Much of this site on the VRR-NUC domain-containing protein consists of methionine, leucine and aromatic side chains, spread over strands, loops and a helix and bordered by charged residues. The chemical problem for a 79-residue minibinder was to cover that uneven, greasy surface while accommodating the polar groups around it. All structures and outcomes here came from computation, so a candidate's standing reflects its predicted interface and no measured affinity.

Target sequence: MARSSRLESGFQDRLIESLKALFPGCMVFKMDQIQGLPDLLILYGEKWASLECKRSATAKKRPNQDYYVEKMNDMSFSRFVCPENKEEVLNELQQAFQP

Starting binder sequence: MSIKKFLKLVAKELGLNDKQYEELAEILGSSMGDYFEDDEDYDDDDDDKEVMADLMISFGEEFRNNPELREILREIMNQ

Backbone model:
């Protein structure tokens, strides 16, 4: 019903397409039905990452989302991602996924 | 906290059939069963979001460190 919800879902789908194009053979899991998890888990080669999708750079980040993204980034790679920073995040992820 | 609960979510997302699910669950149970002996992690619902985040991290680290898990996932994707 809300337009902002549809914009985020459409962005997530396009992001998944970009991930699969950038990282052939990766596995991408949608975890967005589970509260407290990032929206996407990505497995590629011997590495993993997670991404939390936001509809814009100004979308509110809740405190537990900040906590879990920071915790996962300490262990591997995790970012908030939105249309405005998508290219930067994917470039950083590409560097993180290098052998 | 239960890798089986996380596995069920992964299986649903991948659309695994019953045979694929059983193969993955057997191998994860075999590789992880040696390190814990409980069937108690079926039930503390109150802190599930921290538990689920820790399970996701543990699964990712097992993926990084366990070539058998990587091979199984590759085989599932190729079937």
């Amino acid at each position: 019903m809300a337009r902002s919800s549809r914009l985020e879902s459409g962005f997530q789908d396009r992001l998944i397409e970009s991930l699969k194009a950038l990282f052939p053979g990766c596995m991408v899991f949608k975890m967005d039905q589970i509260q407290g998890l990032p929206d996407l888990l990505i497995l590629y080669g011997e590495k993993w990452a997670s991404l939390e999708c936001k509809r814009s750079a100004t979308a509110k980040k809740r405190p537990n989302q900040d906590y879990y993204v920071e915790k996962m980034n300490d262990m591997s790679f995790s970012r908030f991602v939105c249309p405005e920073n998508k290219e930067e995040v994917l470039n950083e992820l590409q560097q993180a996924f290098q052998p | 906290m239960s890798i089986k609960k996380f596995l069920k979510l992964v299986a649903k997302e991948l659309g695994l059939n019953d045979k694929q699910y059983e193969e993955l669950a057997e191998i994860l149970g075999s590789s992880m069963g040696d390190y814990f002996e409980d069937d108690e992690d079926y039930d503390d619902d109150d802190d599930d979001k921290e538990v689920m985040a820790d399970l996701m991290i543990s699964f990712g680290e097992e993926f990084r460190n366990n070539p058998e898990l990587r091979e199984i996932l590759r085989e599932i994707m190729n079937q």

In the starting model, binder helix 3 ran across the site, from the target's I34 and L37, past L41, M72 and W48, to L43. Helix 1 lay against the target's F29, K30, M31 and I34, while helix 4 reached its M27 and E46. Each candidate was built from the running best and compared with it, beginning with this design. All edits refer to binder residues.

## Candidate 1

V10F, E13F and M56L together scored far below the running best and were dropped. In helix 1, V10 had grazed the target's M31 and E13 had rested on K30. In helix 3, M56 had packed against the target's L37, P38, L41 and M72. No reliable pose emerged for the candidate. Two new rings may have crowded helix 1, or branched leucine may have fitted less well than flexible methionine.

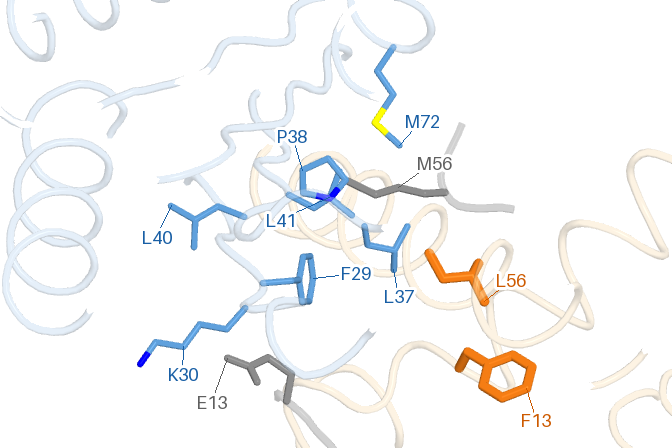
M56L and E13F with target residues including K30, L37, L41 and M72, showing old side chains in gray, new ones in orange and the target's residues in blue. Throughout, dashed lines are the polar contacts of just the one model drawn; the text follows the consensus of the predictions, so the two can differ.

## Candidate 2

With E61F, R64Q and R70K, the design fell far below the running best and was discarded. E61 had hydrogen-bonded to the target's W48, R64 to the backbone of its M75, and R70 had formed a salt bridge with its E46. Phenylalanine cannot replace that hydrogen bond, and glutamine and lysine are shorter than arginine. Disturbing these polar links together may explain why the binder could not be confidently placed.

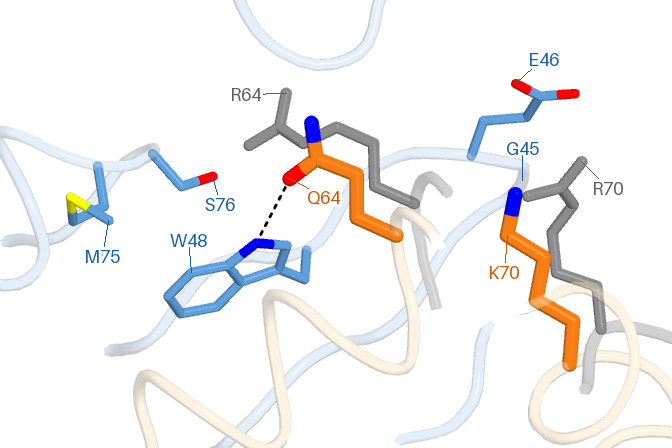
R64Q and R70K with the target's E46, W48, M75 and S76.

## Candidate 3

E50P, A53G and R64K, all in helix 3, scored far below the running best and were not kept. E50 had only brushed the target's Y67, and A53 its G36, L37, Y68 and M72, while R64 had bonded to the target's M75 backbone. The predicted pose became uncertain. Proline and glycine both tend to destabilize helices, so the main binding helix may have suffered, although the lysine could also have contributed.

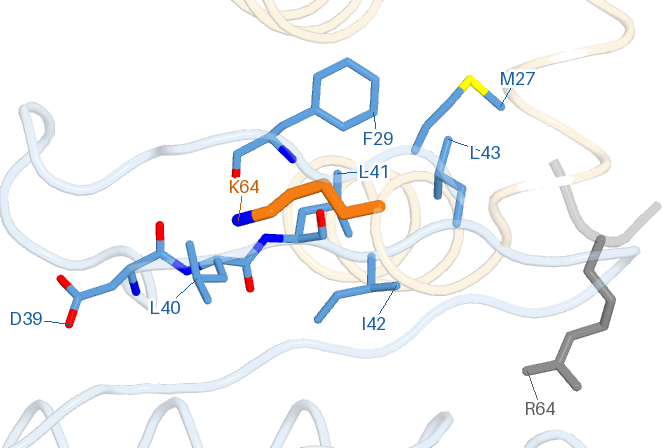
R64K with target residues including F29, L41 and L43.

## Candidate 4

F59K alone put the design far below the running best, so phenylalanine stayed. Its ring, on helix 3, had packed against the target's strand residues L41 and L43, and with lysine there was no dependable pose. The likely reason was that a charge had replaced a ring against two leucines, which cannot compensate for the water a buried charge gives up.

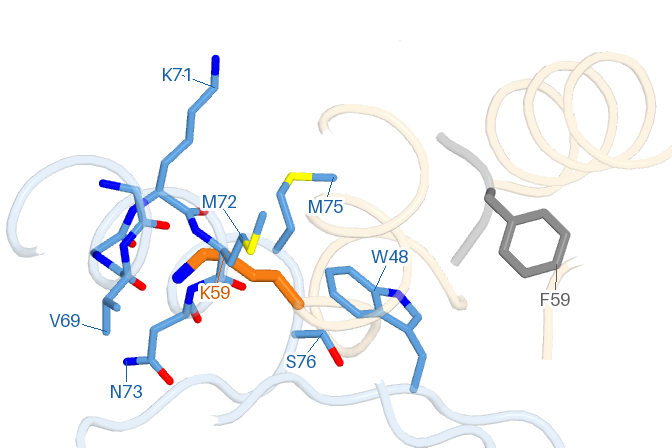
F59K with target residues including W48, M72 and M75.

## Candidate 5

K49E scored above the starting design and became the running best. In helix 3, K49 had made only glancing contact with the target's Q35, G36 and N64. Glutamate packed against the target's Q35, G36 and Y68 and hydrogen-bonded to N64, although the binder's G60 lost its backbone bond to the target's W48. An acceptor seemed to suit this amide-lined edge, and the target's nearby R62 may also have favored a negative charge.

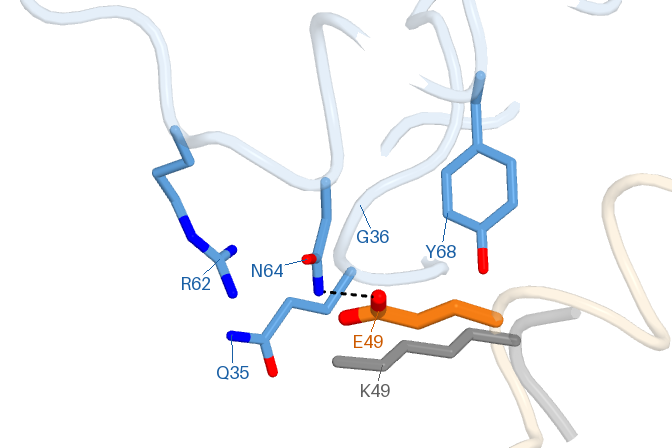
K49E with the target's Q35, G36, R62, N64 and Y68.

## Candidate 6

The combination of E13Q, A53M and M56F came in above the running best and replaced it. Q13 stayed against the target's F29 and K30 and added a hydrogen bond to the K30 backbone. Where A53 had packed only on the target's Y68, methionine also reached L37, P38 and M72. F56 kept the methionine's contacts with the target's M31, L37, L41 and M72 and extended to P38 and S50.

Helix 1 also gained packing on the target's M31, I34 and L37, while the binder's E49 and E50 lost contacts with Y68 and its D54 lost a salt bridge to K71. Fuller coverage of the hydrophobic center plausibly outweighed those losses, but no edit could be credited individually.

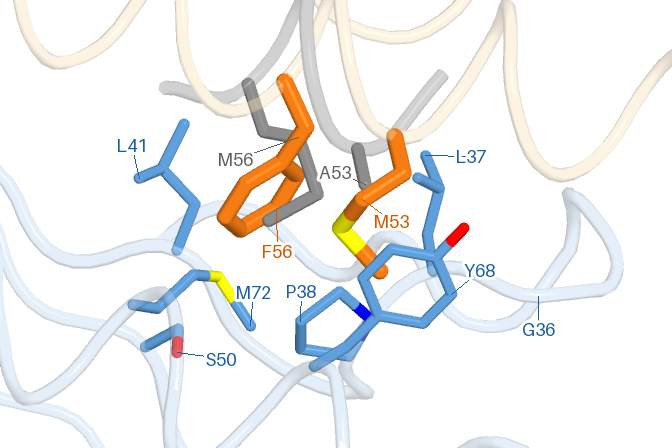
M56F and A53M with the target's L37, P38, L41, S50, Y68 and M72.

## Candidate 7

F63Y scored about level with the running best and was not adopted. F63, on helix 3, had lain against the target's M27, L43, G45, E46 and K47. Tyrosine added a hydrogen bond to the G45 backbone but lost M27, and the binder's D54 regained its salt bridge with the target's K71. The hydroxyl was tolerated, with no clear net benefit.

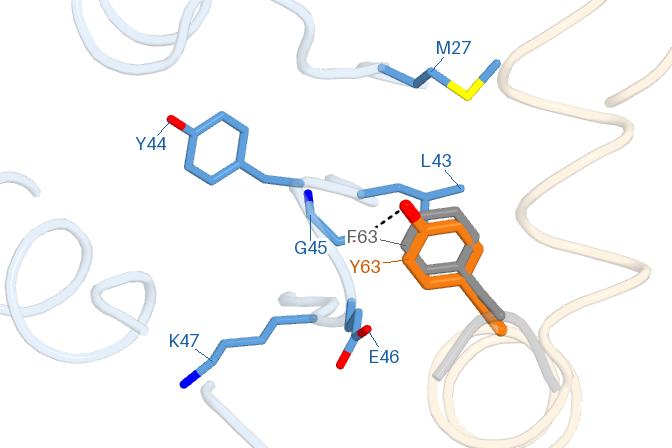
F63Y with the target's M27, L43, G45, E46 and K47.

## Candidate 8

L14D, I57V and R70M left the design far below the running best, and none was retained. L14 had packed on the target's F29, I57 on its K71, M72 and M75, and R70 had paired with its E46. The edits put a charge beside an aromatic ring, shortened a hydrophobic side chain and removed a salt bridge partner. Any of these could have accounted for the lack of a convincing pose.

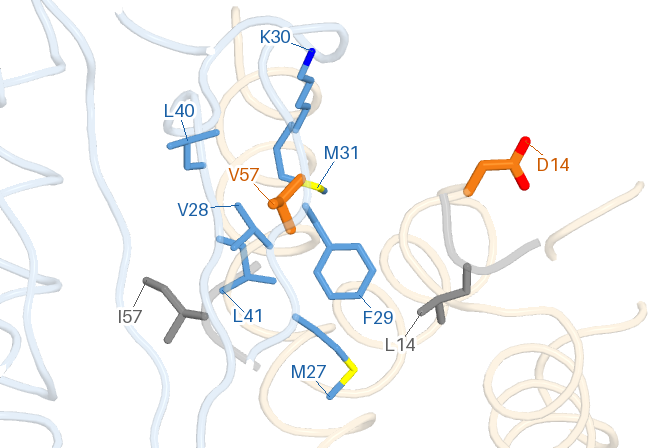
I57V and L14D with target residues including M27, F29, K30 and M31.

## Candidate 9

The candidate carrying I57V, F63E and R70H scored far below the running best and was set aside without a trustworthy pose. Glutamate replaced a ring that had covered the target's M27 and L43, and may have been repelled by the target's E46. Histidine, short and mostly neutral, was unlikely to preserve R70's salt bridge to that residue. Valine again offered less bulk to the target's M72 and M75, though its own effect remained unknown.

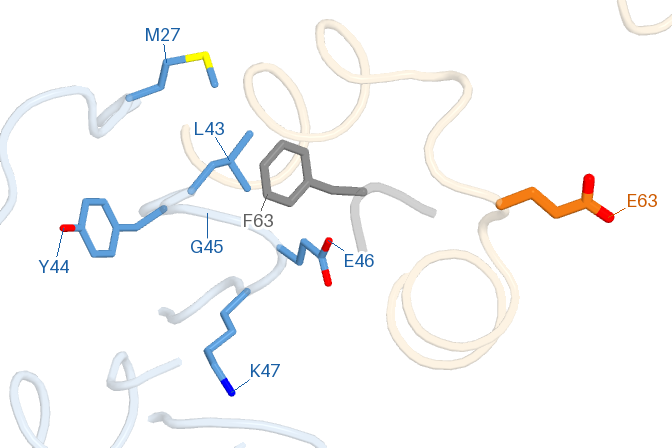
F63E with the target's M27, L43, G45, E46 and K47.

## Candidate 10

V10I, G60S and F63Y lifted the design above the running best, and all were carried forward. Like valine, I10 packed on the target's F29 and M31. G60 had again shown a backbone hydrogen bond to the target's W48 in the running best, and S60 packed against W48 instead. Y63 bonded to the target's G45 backbone, this time keeping M27. Since F63Y alone had made little difference, the gain may have come from a snugger fit at positions 10 or 60, or from the combination.

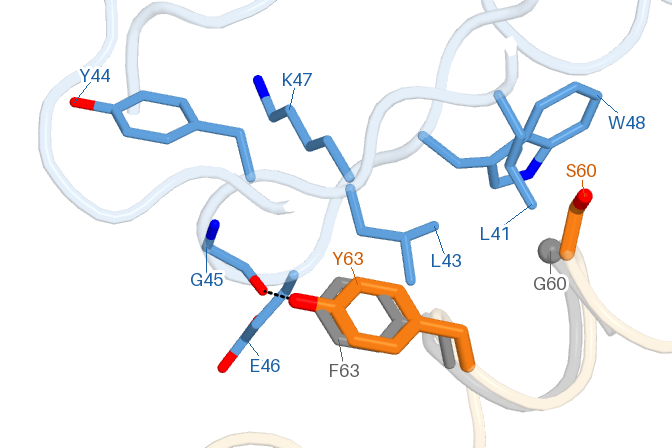
F63Y and G60S with the target's L41, L43, G45, E46 and W48.

## Candidate 11

E50D scored roughly even with the running best, which stayed in place. Glutamate, on helix 3, had only skimmed the target's Y68, whereas the shorter aspartate hydrogen-bonded to it. Meanwhile the binder's Y63 lost contact with the target's M27. A bond at the rim, competing with water, may simply have been worth little.

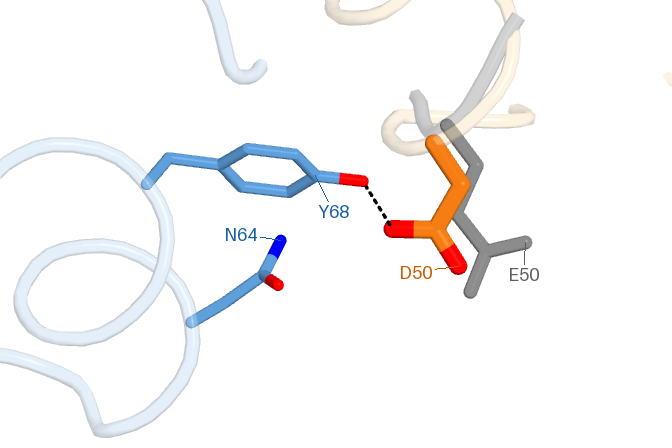
E50D with the target's N64 and Y68.

## Candidate 12

Together, M52D, Y63W and R64I scored far below the running best and were rejected. M52 had packed against the target's I34 and L37, an unfavorable setting for aspartate. Tryptophan brought a larger ring to the surface around the target's L43 and G45, and isoleucine's side chain could not replace R64's bond to the target's M75 backbone. With no credible pose, these possible costs could not be separated.

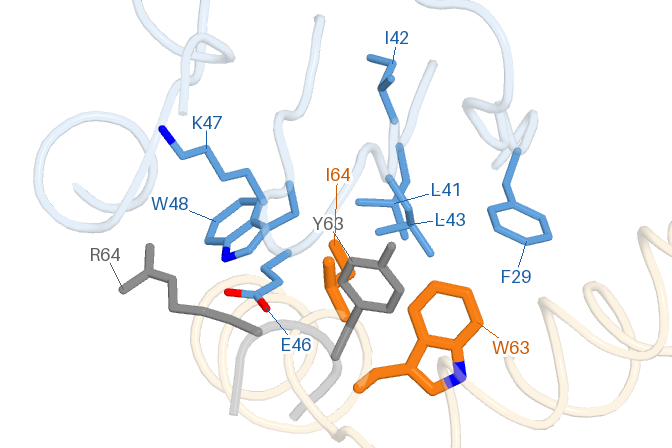
Y63W and R64I with target residues including L43, E46, K47 and W48.

## Candidate 13

F6Y, F56H and R64K landed far below the running best and went no further. F6, in helix 1, had covered the target's M31 and L37, and F56 had sat amid its M31, L37, P38, L41, S50 and M72. Both edits added polarity to largely nonpolar surroundings, which could explain the unresolved pose. Lysine may also have failed to replace R64's bond to the target's M75 backbone.

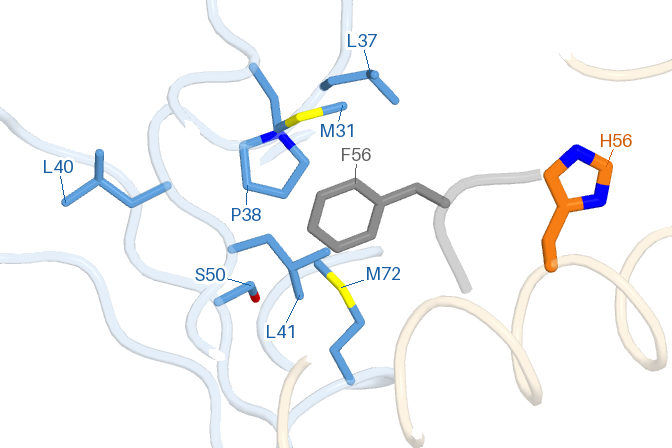
F56H with the target's M31, L37, P38, L41, S50 and M72.

## Candidate 14

E61Q scored on a par with the running best and was left out. Glutamine preserved both the hydrogen bond to the target's W48 and the packing on its M75, though the binder's Y63 slipped off the target's M27. Amide and carboxylate can both accept a bond from an indole NH, so the charge appeared dispensable.

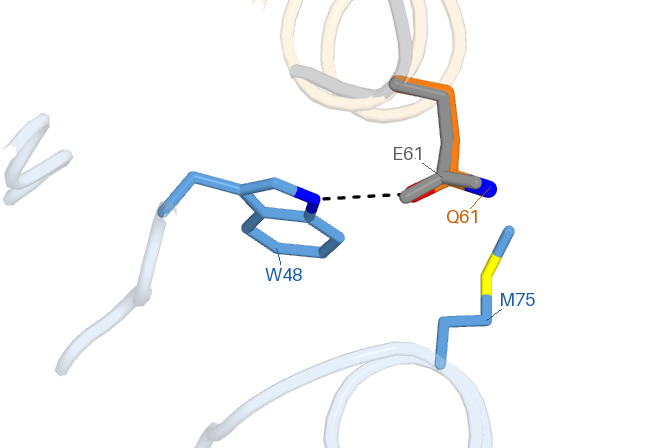
E61Q with the target's W48 and M75.

## Candidate 15

The single edit S60D scored far below the running best, and serine was retained. Aspartate still packed on the target's W48 and even hydrogen-bonded to it, but the pose shifted. The binder's E49 and M52 gained contact with the target's Y68, while its K5 lost the target's I34 and its F6 lost M31 and L37. Accommodating a larger, charged group here apparently came at the expense of helix 1 packing.

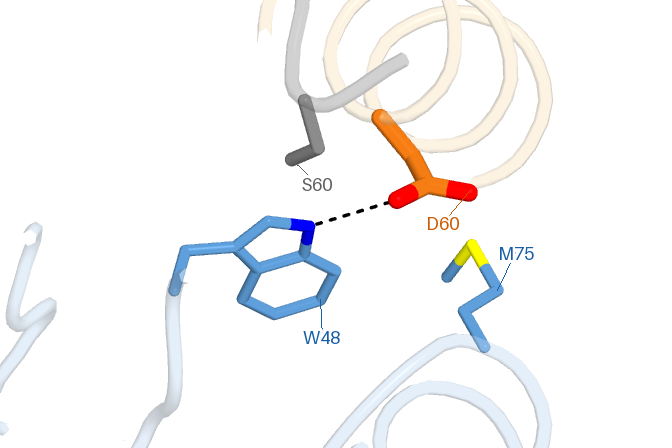
S60D with the target's W48 and M75.

## Candidate 16

R74T scored much the same as the running best and was not taken up. R74, in helix 4, had only fleetingly met the target's G45, and threonine made no consistent target contact. This position seemed to contribute little to the interface.

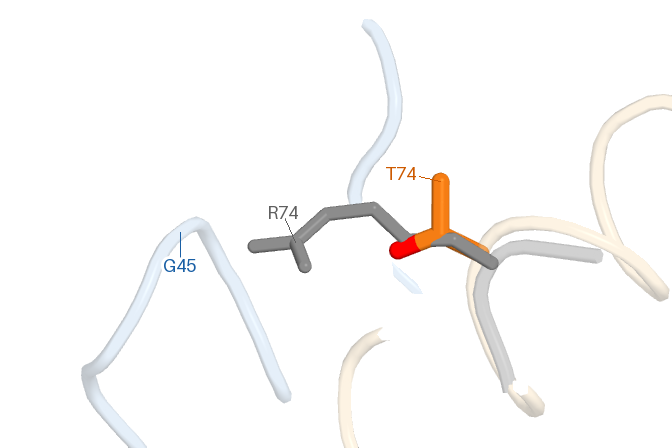
R74T with the target's G45.

## Candidate 17

With S60A, Y63F and R74D, the design stayed about level with the running best, which was kept. A60 packed on the target's W48 as serine had. F63 held the tyrosine's packing without its bond to the target's G45, D74 made no lasting contact, and the binder's F59 regained the target's L43. The result suggested that shape mattered more than the hydroxyls at positions 60 and 63.

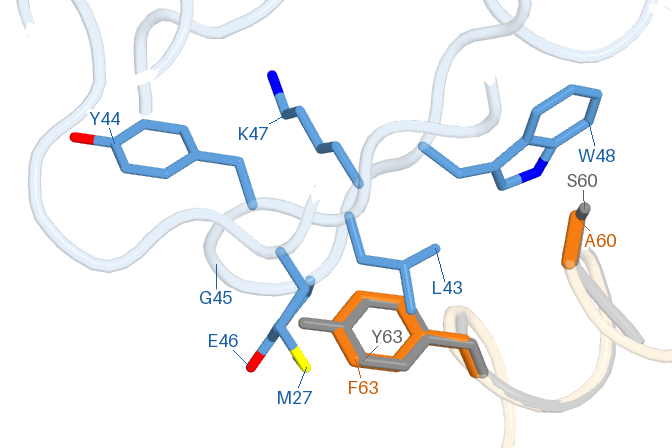
Y63F and S60A with the target's M27, L43, G45, E46 and W48.

## What the target favored

Candidate 10 was the best design overall, scoring far above the start with a confidently predicted interface. It carried V10I, E13Q, K49E, A53M, M56F, G60S and F63Y.

Final binder sequence: MSIKKFLKLIAKQLGLNDKQYEELAEILGSSMGDYFEDDEDYDDDDDDEEVMMDLFISFSEEYRNNPELREILREIMNQ

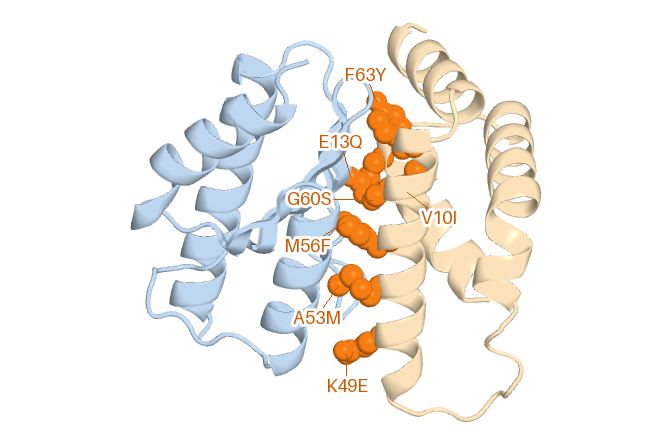
The whole final complex, with the target in pale blue, the binder in pale orange and side chains that differ from the start as orange spheres.

The predictions favored a broad hydrophobic face on binder helix 3, with M52, M53, F56, I57 and F59 covering the target's I34, L37, P38, L41, M72 and M75. Position 60 suited a small neutral residue against the target's W48, and position 63 took phenylalanine or tyrosine beside its L43. On the flanks, the binder's nonpolar F6, L9, I10 and L14 covered the target's F29, M31 and I34, and its L73 and M77 covered M27.

Around the rim, the models favored glutamate at binder position 49, which in the final complex bonded to the target's Q35 and paired with its R62. They accepted either glutamate or glutamine at 61, and the best design had Q13 bonded to the target's K30 backbone. Binder R64 and R70 looked worth preserving, since every candidate that altered them scored far lower, though always alongside other edits. Positions 50 and 74 tolerated modest change.

The clearest things to avoid were charges within the packed face, as F59K and S60D each showed alone. Grouped edits also cautioned against polar groups at binder positions 6, 14, 52 and 56, a charge at 63, and proline or glycine early in helix 3. An added hydrogen bond did not by itself ensure better predicted binding, particularly when hydrophobic packing was lost with it.